A tyrosine stands in the middle of this binding site, with hydrophobic side chains beside it and positively charged ones around it. It belongs to the target, a DUF4248 domain-containing protein from Bacteroidales, which a 94-residue minibinder met with its second and third helices. All structures and binding outcomes here were computed, and none was measured in an experiment.

Target sequence: MIEFKIRAYGRMELAQLYSPELTGIAAYRKMNKWIVRCPGLQERLSDLGYQPQHRSYTPLEVRAIVDALGEP

Starting binder sequence: SMVLFSLVAELRRILEKKLRELERAGEGESKLGREVKDFLAVLDDIDNDVPPDASDPVSIDAFYDIINVIEHVEGIPELAEMERKFRAGAEALQ

Predicted starting complex, target first:
């Protein structure tokens, strides 16, 4: 049994956990759309230090995403 | 950003050529074939969703969406030069 843990994840890694049936690229597209459309989430990520050039989410950013979307 | 859309057009041509090569080799449904199709869909999203006069932060997000996908895809040597061009474009706006 694999338990989801709050830790740093690659951006495509986390997207794939939420959408395991999709390719990494398709899961990434879907995750980005969710983040844009979820009220307040982009602002919260920005407040936590998120930048577009980052290839991963920090544990705090992952917490913010999970708070908004639920656990994968 | 005119730079963004010019680079997207160049990248689309590279990916379409690669997809044709893969399909001729019977590899259109391989891992790489599916990734190329999904990458082309990312470019379609940018063409449809990012306005030509988008603000710098919106344009920078699009540049890095493409860079992140390039870094995920293995087996297309031409993408290394494209990644450098997209990074230069993003850095010029920062």
């Amino acid at each position: 049994m694999i338990e989801f843990k709050i830790r740093a994840y690659g951006r495509m890694e986390l997207a794939q956990l939420y959408s395991p049936e999709l390719t990494g690229i398709a899961a990434y597209r879907k995750m980005n759309k969710w983040i844009v459309r979820c009220p307040g989430l982009q602002e919260r990520l920005s407040d936590l230090g998120y930048q577009p050039q980052h290839r991963s989410y920090t544990p705090l950013e992952v917490r913010a995403i999970v708070d908004a979307l639920g656990e994968p | 950003s005119m730079v963004l859309f010019s680079l997207v057009a160049e990248l689309r041509r590279i990916l379409e050529k690669k997809l044709r090569e893969l399909e001729r080799a019977g590899e259109g449904e391989s891992k790489l074939g599916r990734e190329v199709k999904d990458f082309l869909a990312v470019l379609d999203d940018i063409d449809n969703d990012v306005p030509p006069d988008a603000s710098d932060p919106v344009s920078i997000d699009a540049f890095y969406d493409i860079i992140n996908v390039i870094e995920h895809v293995e087996g297309i040597p031409e993408l290394a030069e494209m990644e450098r061009k997209f990074r230069a474009g993003a850095e010029a706006l920062q």

Each variant was made by swapping binder residues in the current lead, meaning the best design up to that point.

## Variant 1: D61G, D65L and V69A

Three swaps were made on helix 3, where D61 lay against target P52, D65 hydrogen-bonded to target Y28, and V69 nestled among target M12, I25 and Y28. In silico, the trio lowered affinity, and it was set aside. L65 met Y28 without a hydrogen bond, while G61 and A69 hardly reached the target. Lost polar contact and lost packing were both plausible causes, and no single swap could be blamed.

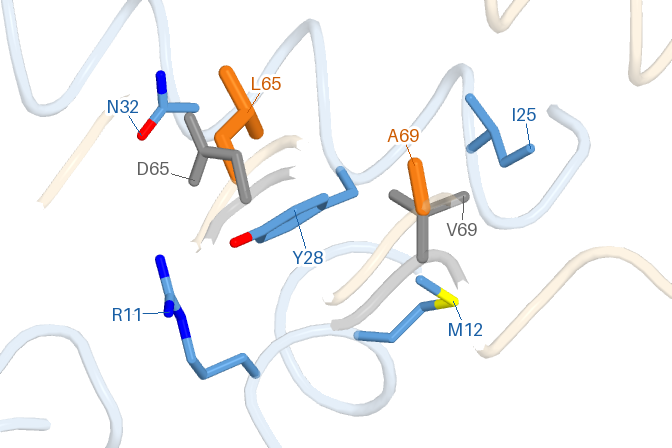
V69A and D65L near target R11, M12, I25 and Y28, with old side chains gray, new ones orange and target residues blue. Only one of the repeated predictions is pictured each time, with dashes for its possible hydrogen bonds; only those that persist from model to model count as bonds in the text.

## Variant 2: E71T

E71, on helix 3, leaned on target R55 and formed a salt bridge with it. According to the structural model, E71T left binding essentially unaffected, and the starting design stayed. Threonine hydrogen-bonded to R55, which may have compensated for the missing charge pair.

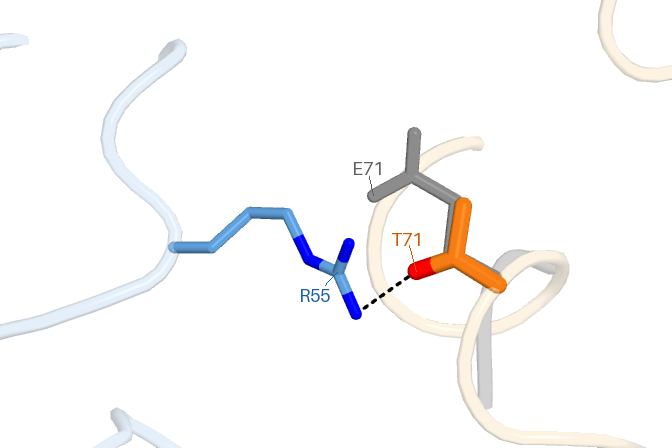
E71T beside target R55.

## Variant 3: D45Y

On helix 2, D45 formed salt bridges with target R29 and K33. The predicted grip of the D45Y variant loosened sharply. The binder could no longer be placed reliably, probably because a bulky, neutral ring could not stand in for a carboxylate between two positive charges.

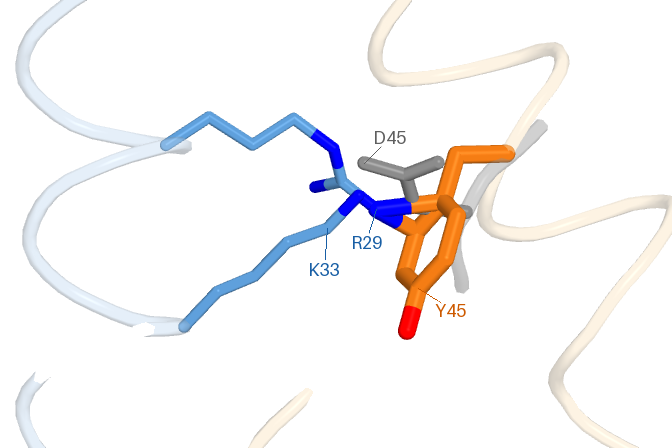
D45Y with target R29 and K33.

## Variant 4: E71W

This swap put a large aromatic ring in place of the glutamate paired with target R55. What E71W did, basically, was leave computed binding as it was, so it was not kept. Tryptophan rested against R55, while binder N68 lost its hydrogen bond to target Y28. The salt bridge at position 71 again looked dispensable.

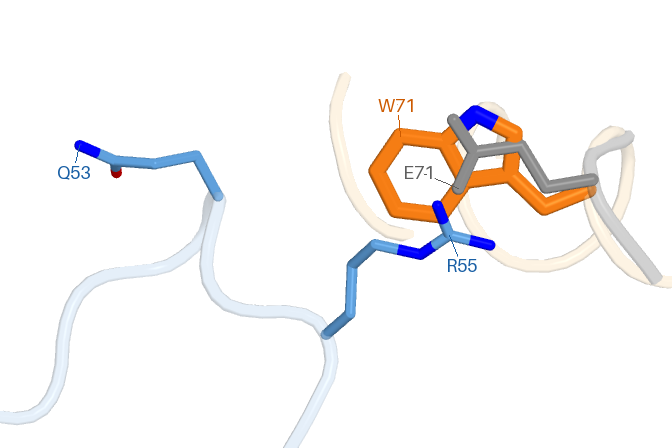
E71W near target Q53 and R55.

## Variant 5: E35F

E35, on helix 2, lay against target I25. In silico, E35F lowered affinity by a wide margin. No trustworthy arrangement of the complex emerged, so contacts could not explain the loss, though the rigid ring may have fitted poorly.

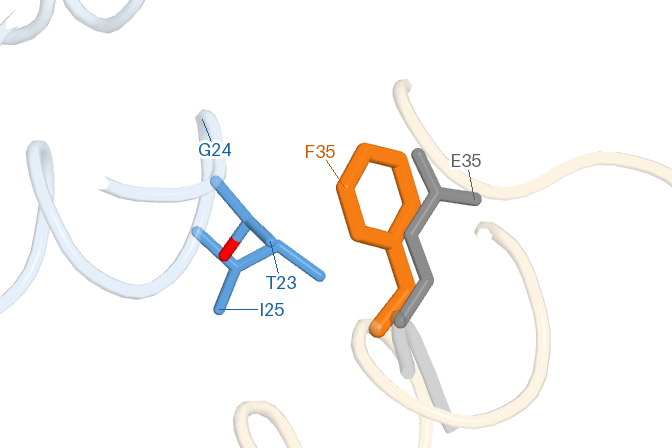
E35F with target T23, G24 and I25.

## Variant 6: N68S

N68, on helix 3, hydrogen-bonded to target Y28. According to the structural model, N68S left binding about the same, and it was not adopted. Serine only grazed target R11, M12 and Y28, but binder D65 gained a salt bridge to R11, perhaps offsetting the lost bond.

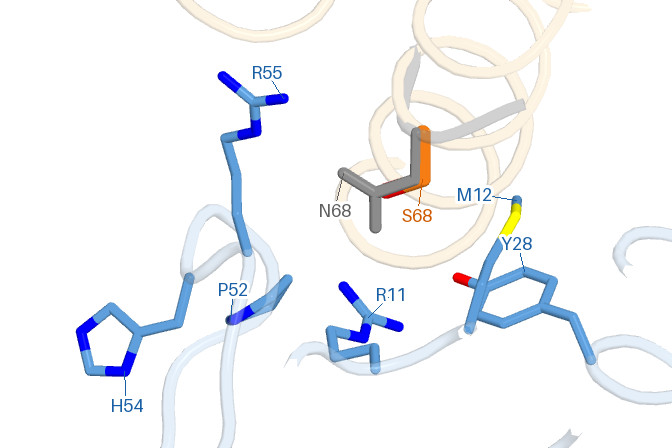
N68S among target R11, M12, Y28 and R55.

## Variant 7: V69K

V69 occupied the patch formed by target M12, I25 and Y28. The modelled grip of the V69K variant loosened greatly, leaving no dependable binding position. Lysine would probably have had to bury its charge among hydrophobic groups, paying to shed water with no acidic partner in return.

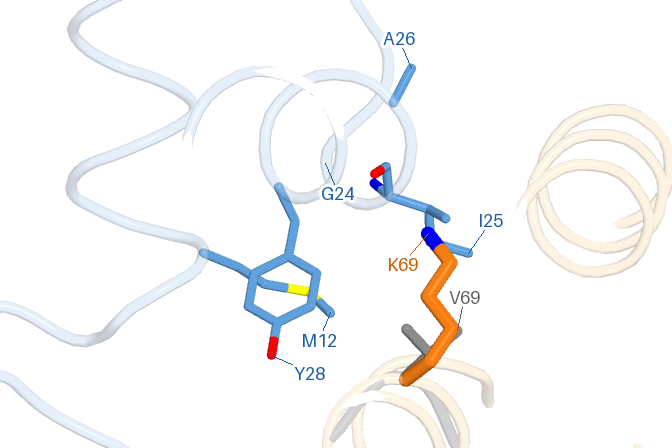
V69K laid onto the earlier design's pose, near target M12, I25 and Y28.

## Variant 8: N68E

The asparagine that bonded to target Y28 became a longer, negatively charged glutamate. What N68E did was boost predicted binding, and this variant became the current lead. E68 lay against Y28 and formed a salt bridge with target R55. Binder D65 also paired with target R11, although V69 lost touch with target M12. An added acid seemed to suit this arginine-rich region.

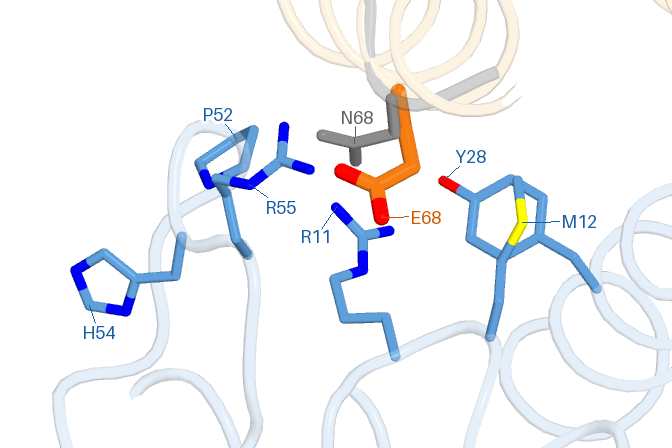
N68E among target R11, M12, Y28 and R55.

## Variant 9: D65N

D65 now held a salt bridge to target R11 and a hydrogen bond to target Y28. In silico, D65N raised affinity, and it was carried forward with N68E. The neutral amide hydrogen-bonded to both partners. It may have cost less to remove from water, or eased repulsion with binder E68 one helical turn away.

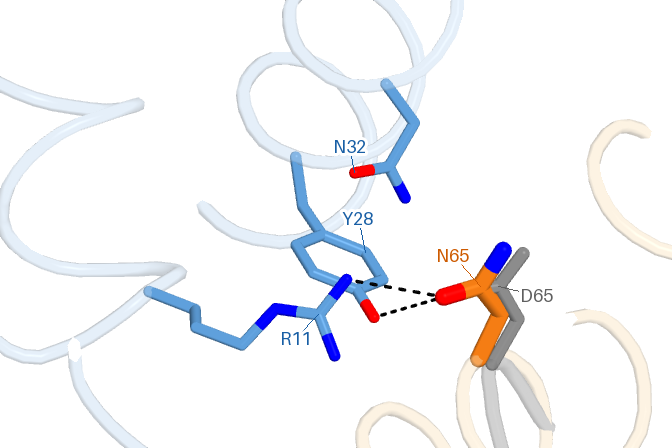
D65N with target R11, Y28 and N32.

## Variant 10: E68R

This swap reversed the charge of E68, which touched target Y28 and paired with target R55. According to the structural model, E68R decreased binding, so glutamate stayed. Arginine contacted both residues and hydrogen-bonded to the backbone of target Q53, but repulsion from nearby target R11 and R55 likely outweighed those contacts.

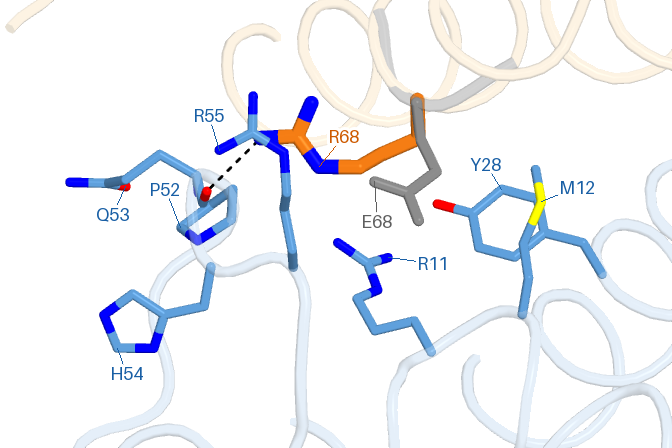
E68R among target R11, Y28, Q53 and R55.

## Variant 11: V69I

V69, resting on target I25 and Y28, grew by one carbon. The predicted grip of the V69I variant tightened markedly, making it the current lead. Isoleucine kept the same partners, while binder N65 settled against Y28 and binder E68 gained a hydrogen bond to Y28 and a salt bridge to target R11. Binder D45 lost packing against target R29 but kept the salt bridge. A fuller hydrophobic fit may have seated helix 3 better for its polar contacts.

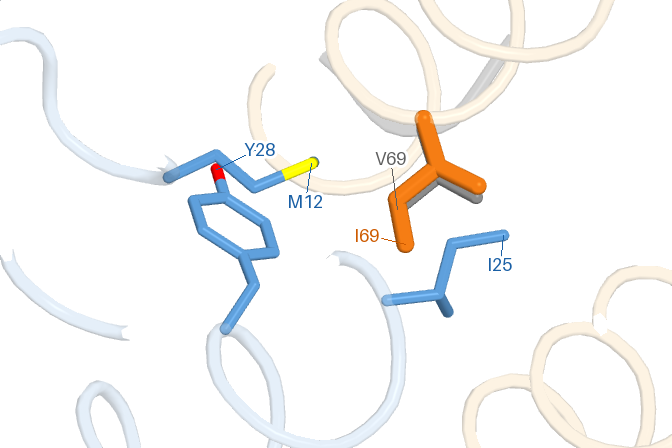
V69I with target M12, I25 and Y28.

## Variant 12: E35V

E35, still against target I25, became a short, branched valine. The basic effect of E35V was to reduce computed binding, and it was dropped. Valine scarcely reached I25, and binder D38 and H72 lost their packing against target A26 and I25, respectively. Shorter reach, or valine's weaker preference for helices, may have been responsible.

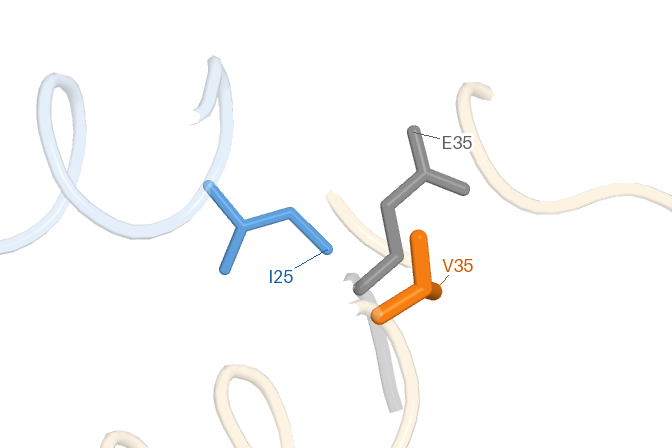
E35V beside target I25.

## Variant 13: D61N

In the current lead, D61 only brushed target Q42 and P52. In silico, D61N did not appreciably alter affinity, so aspartate remained. Asparagine skimmed P52, suggesting that charge mattered little at this edge of the interface.

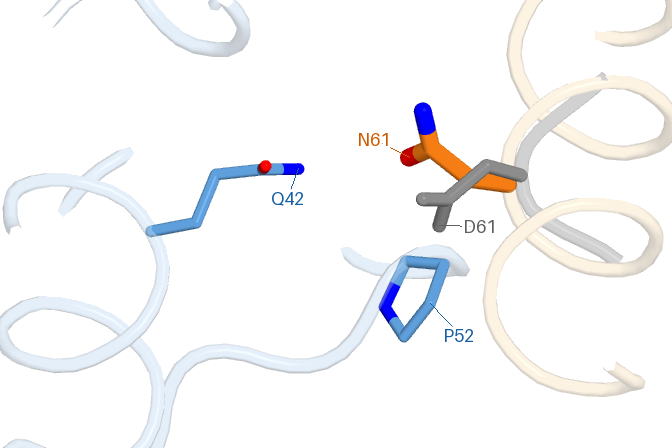
D61N near target Q42 and P52.

## Variant 14: I46V

I46, on helix 2, had no consistent contact with the target. According to the structural model, I46V left binding largely unaffected, and the current lead stood. Valine also stayed clear of the target, and binder N65 lost its packing against target Y28 at no evident cost.

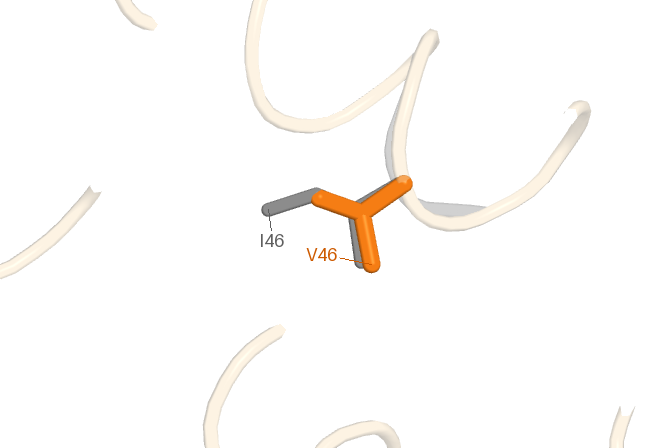
I46V, with no target residue close enough to be drawn.

## Variant 15: D45Q

D45, salt-bridged to target R29 and K33, became a longer, neutral glutamine. The computed grip of the D45Q variant loosened severely. Glutamine touched both residues and hydrogen-bonded to R29, but the salt bridges were gone, as was packing from binder D38 to target A26 and binder A41 to R29. Together with D45Y, this pointed to a need for negative charge here.

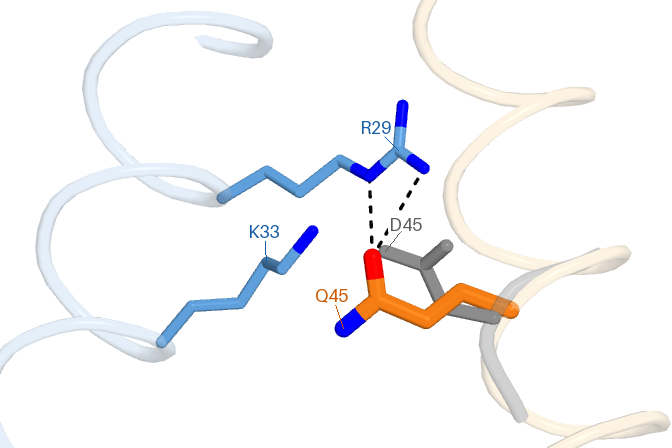
D45Q with target R29 and K33.

## Variant 16: F5L, D61T and E68R

F5, on helix 1, had no regular target contact, D61 brushed target Q42 and P52, and E68 engaged target R11, Y28 and R55. What these swaps did together was reduce predicted binding, and the set was discarded. L5 stayed off the interface, T61 grazed P52, and R68 again brought positive charge close to R11 and R55. E68R was the likeliest cause, having hurt on its own in an earlier lead.

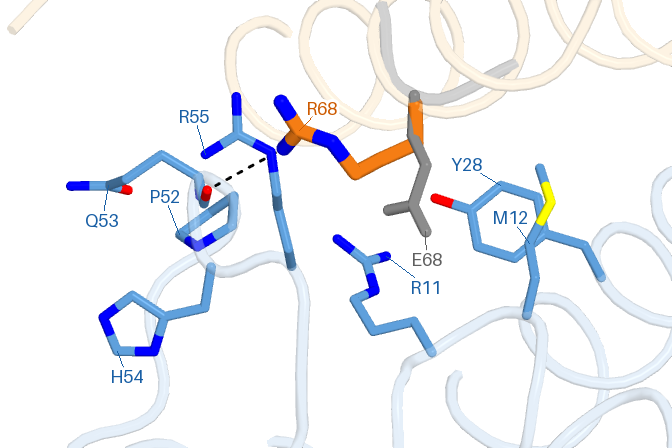
E68R near target R11, Y28, Q53 and R55.

## Variant 17: F5L, I46V and D61S

Neither F5 nor I46 touched the target consistently, and D61 made only glancing contact with target Q42 and P52. In silico, the combination raised affinity, and all three swaps entered the current lead. The contacts did not explain the gain: L5 and V46 stayed off the interface, S61 skimmed P52, and binder N65 lost packing against target Y28. I46V alone had been neutral and the other two were never isolated, so credit belonged to the set.

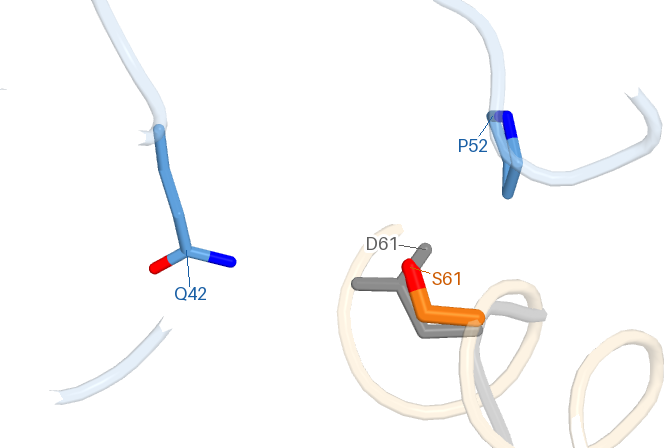
D61S near target Q42 and P52.

## Variant 18: E35L

The glutamate against target I25 was swapped for leucine. According to the structural model, E35L left binding much as before, and it was not kept. Leucine rested on target T23 and I25, and binder N65 regained packing against target Y28. Compared with valine and phenylalanine, this suggested that reach and flexibility mattered more here than charge.

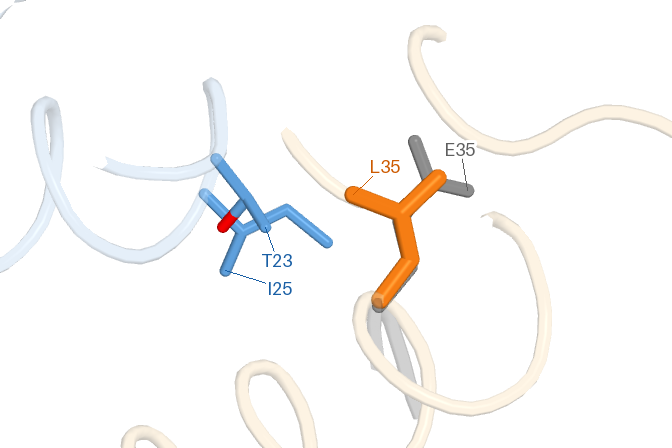
E35L with target T23 and I25.

## Variant 19: F39S

F39, on helix 2, made only faint contact with target I25. The modelled grip of the F39S variant loosened drastically. Serine touched I25 just as faintly, but binder E68 lost its salt bridge to target R11, its hydrogen bond to target Y28 and its packing against target R55. The ring may have braced the binder's helices from within, holding helix 3 in position.

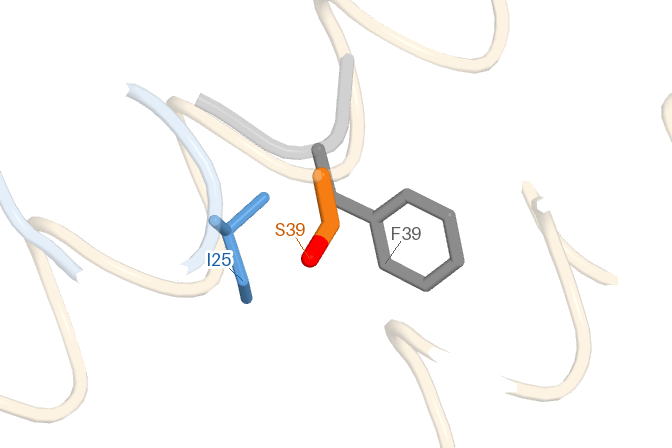
F39S near target I25.

## What the predictions favored

The best design overall was variant 17, which carried F5L, I46V, D61S, D65N, N68E and V69I. Its interface was confidently modelled, and its predicted binding was far better than that of the start.

Final binder sequence: SMVLLSLVAELRRILEKKLRELERAGEGESKLGREVKDFLAVLDDVDNDVPPDASDPVSISAFYNIIEIIEHVEGIPELAEMERKFRAGAEALQ

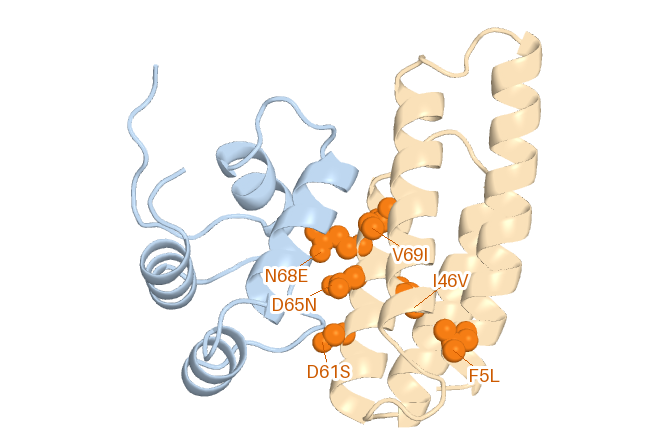
The whole final complex, with the target pale blue, the binder pale orange and side chains that differ from the start as orange spheres.

The predictions favored a hydrophobic center flanked by acids. On binder helix 3, that meant isoleucine at 69 against target I25 and Y28, glutamate at 68 between target R11 and R55, and a neutral asparagine at 65 hydrogen-bonding to R11 and Y28. On helix 2, it meant aspartate at 45 facing target R29 and K33, phenylalanine at 39 as a likely internal support, and glutamate or leucine at 35 against I25. Binder D38, A41, V42, I60, Y64 and H72 completed the interface but were never varied.

Binder positions 61 and 71 tolerated the single swaps tried, and F5L, I46V and D61S helped as a group. The predictions argued against positive charge at 68 or 69, a neutral residue at 45, a small polar one at 39, and valine or phenylalanine at 35.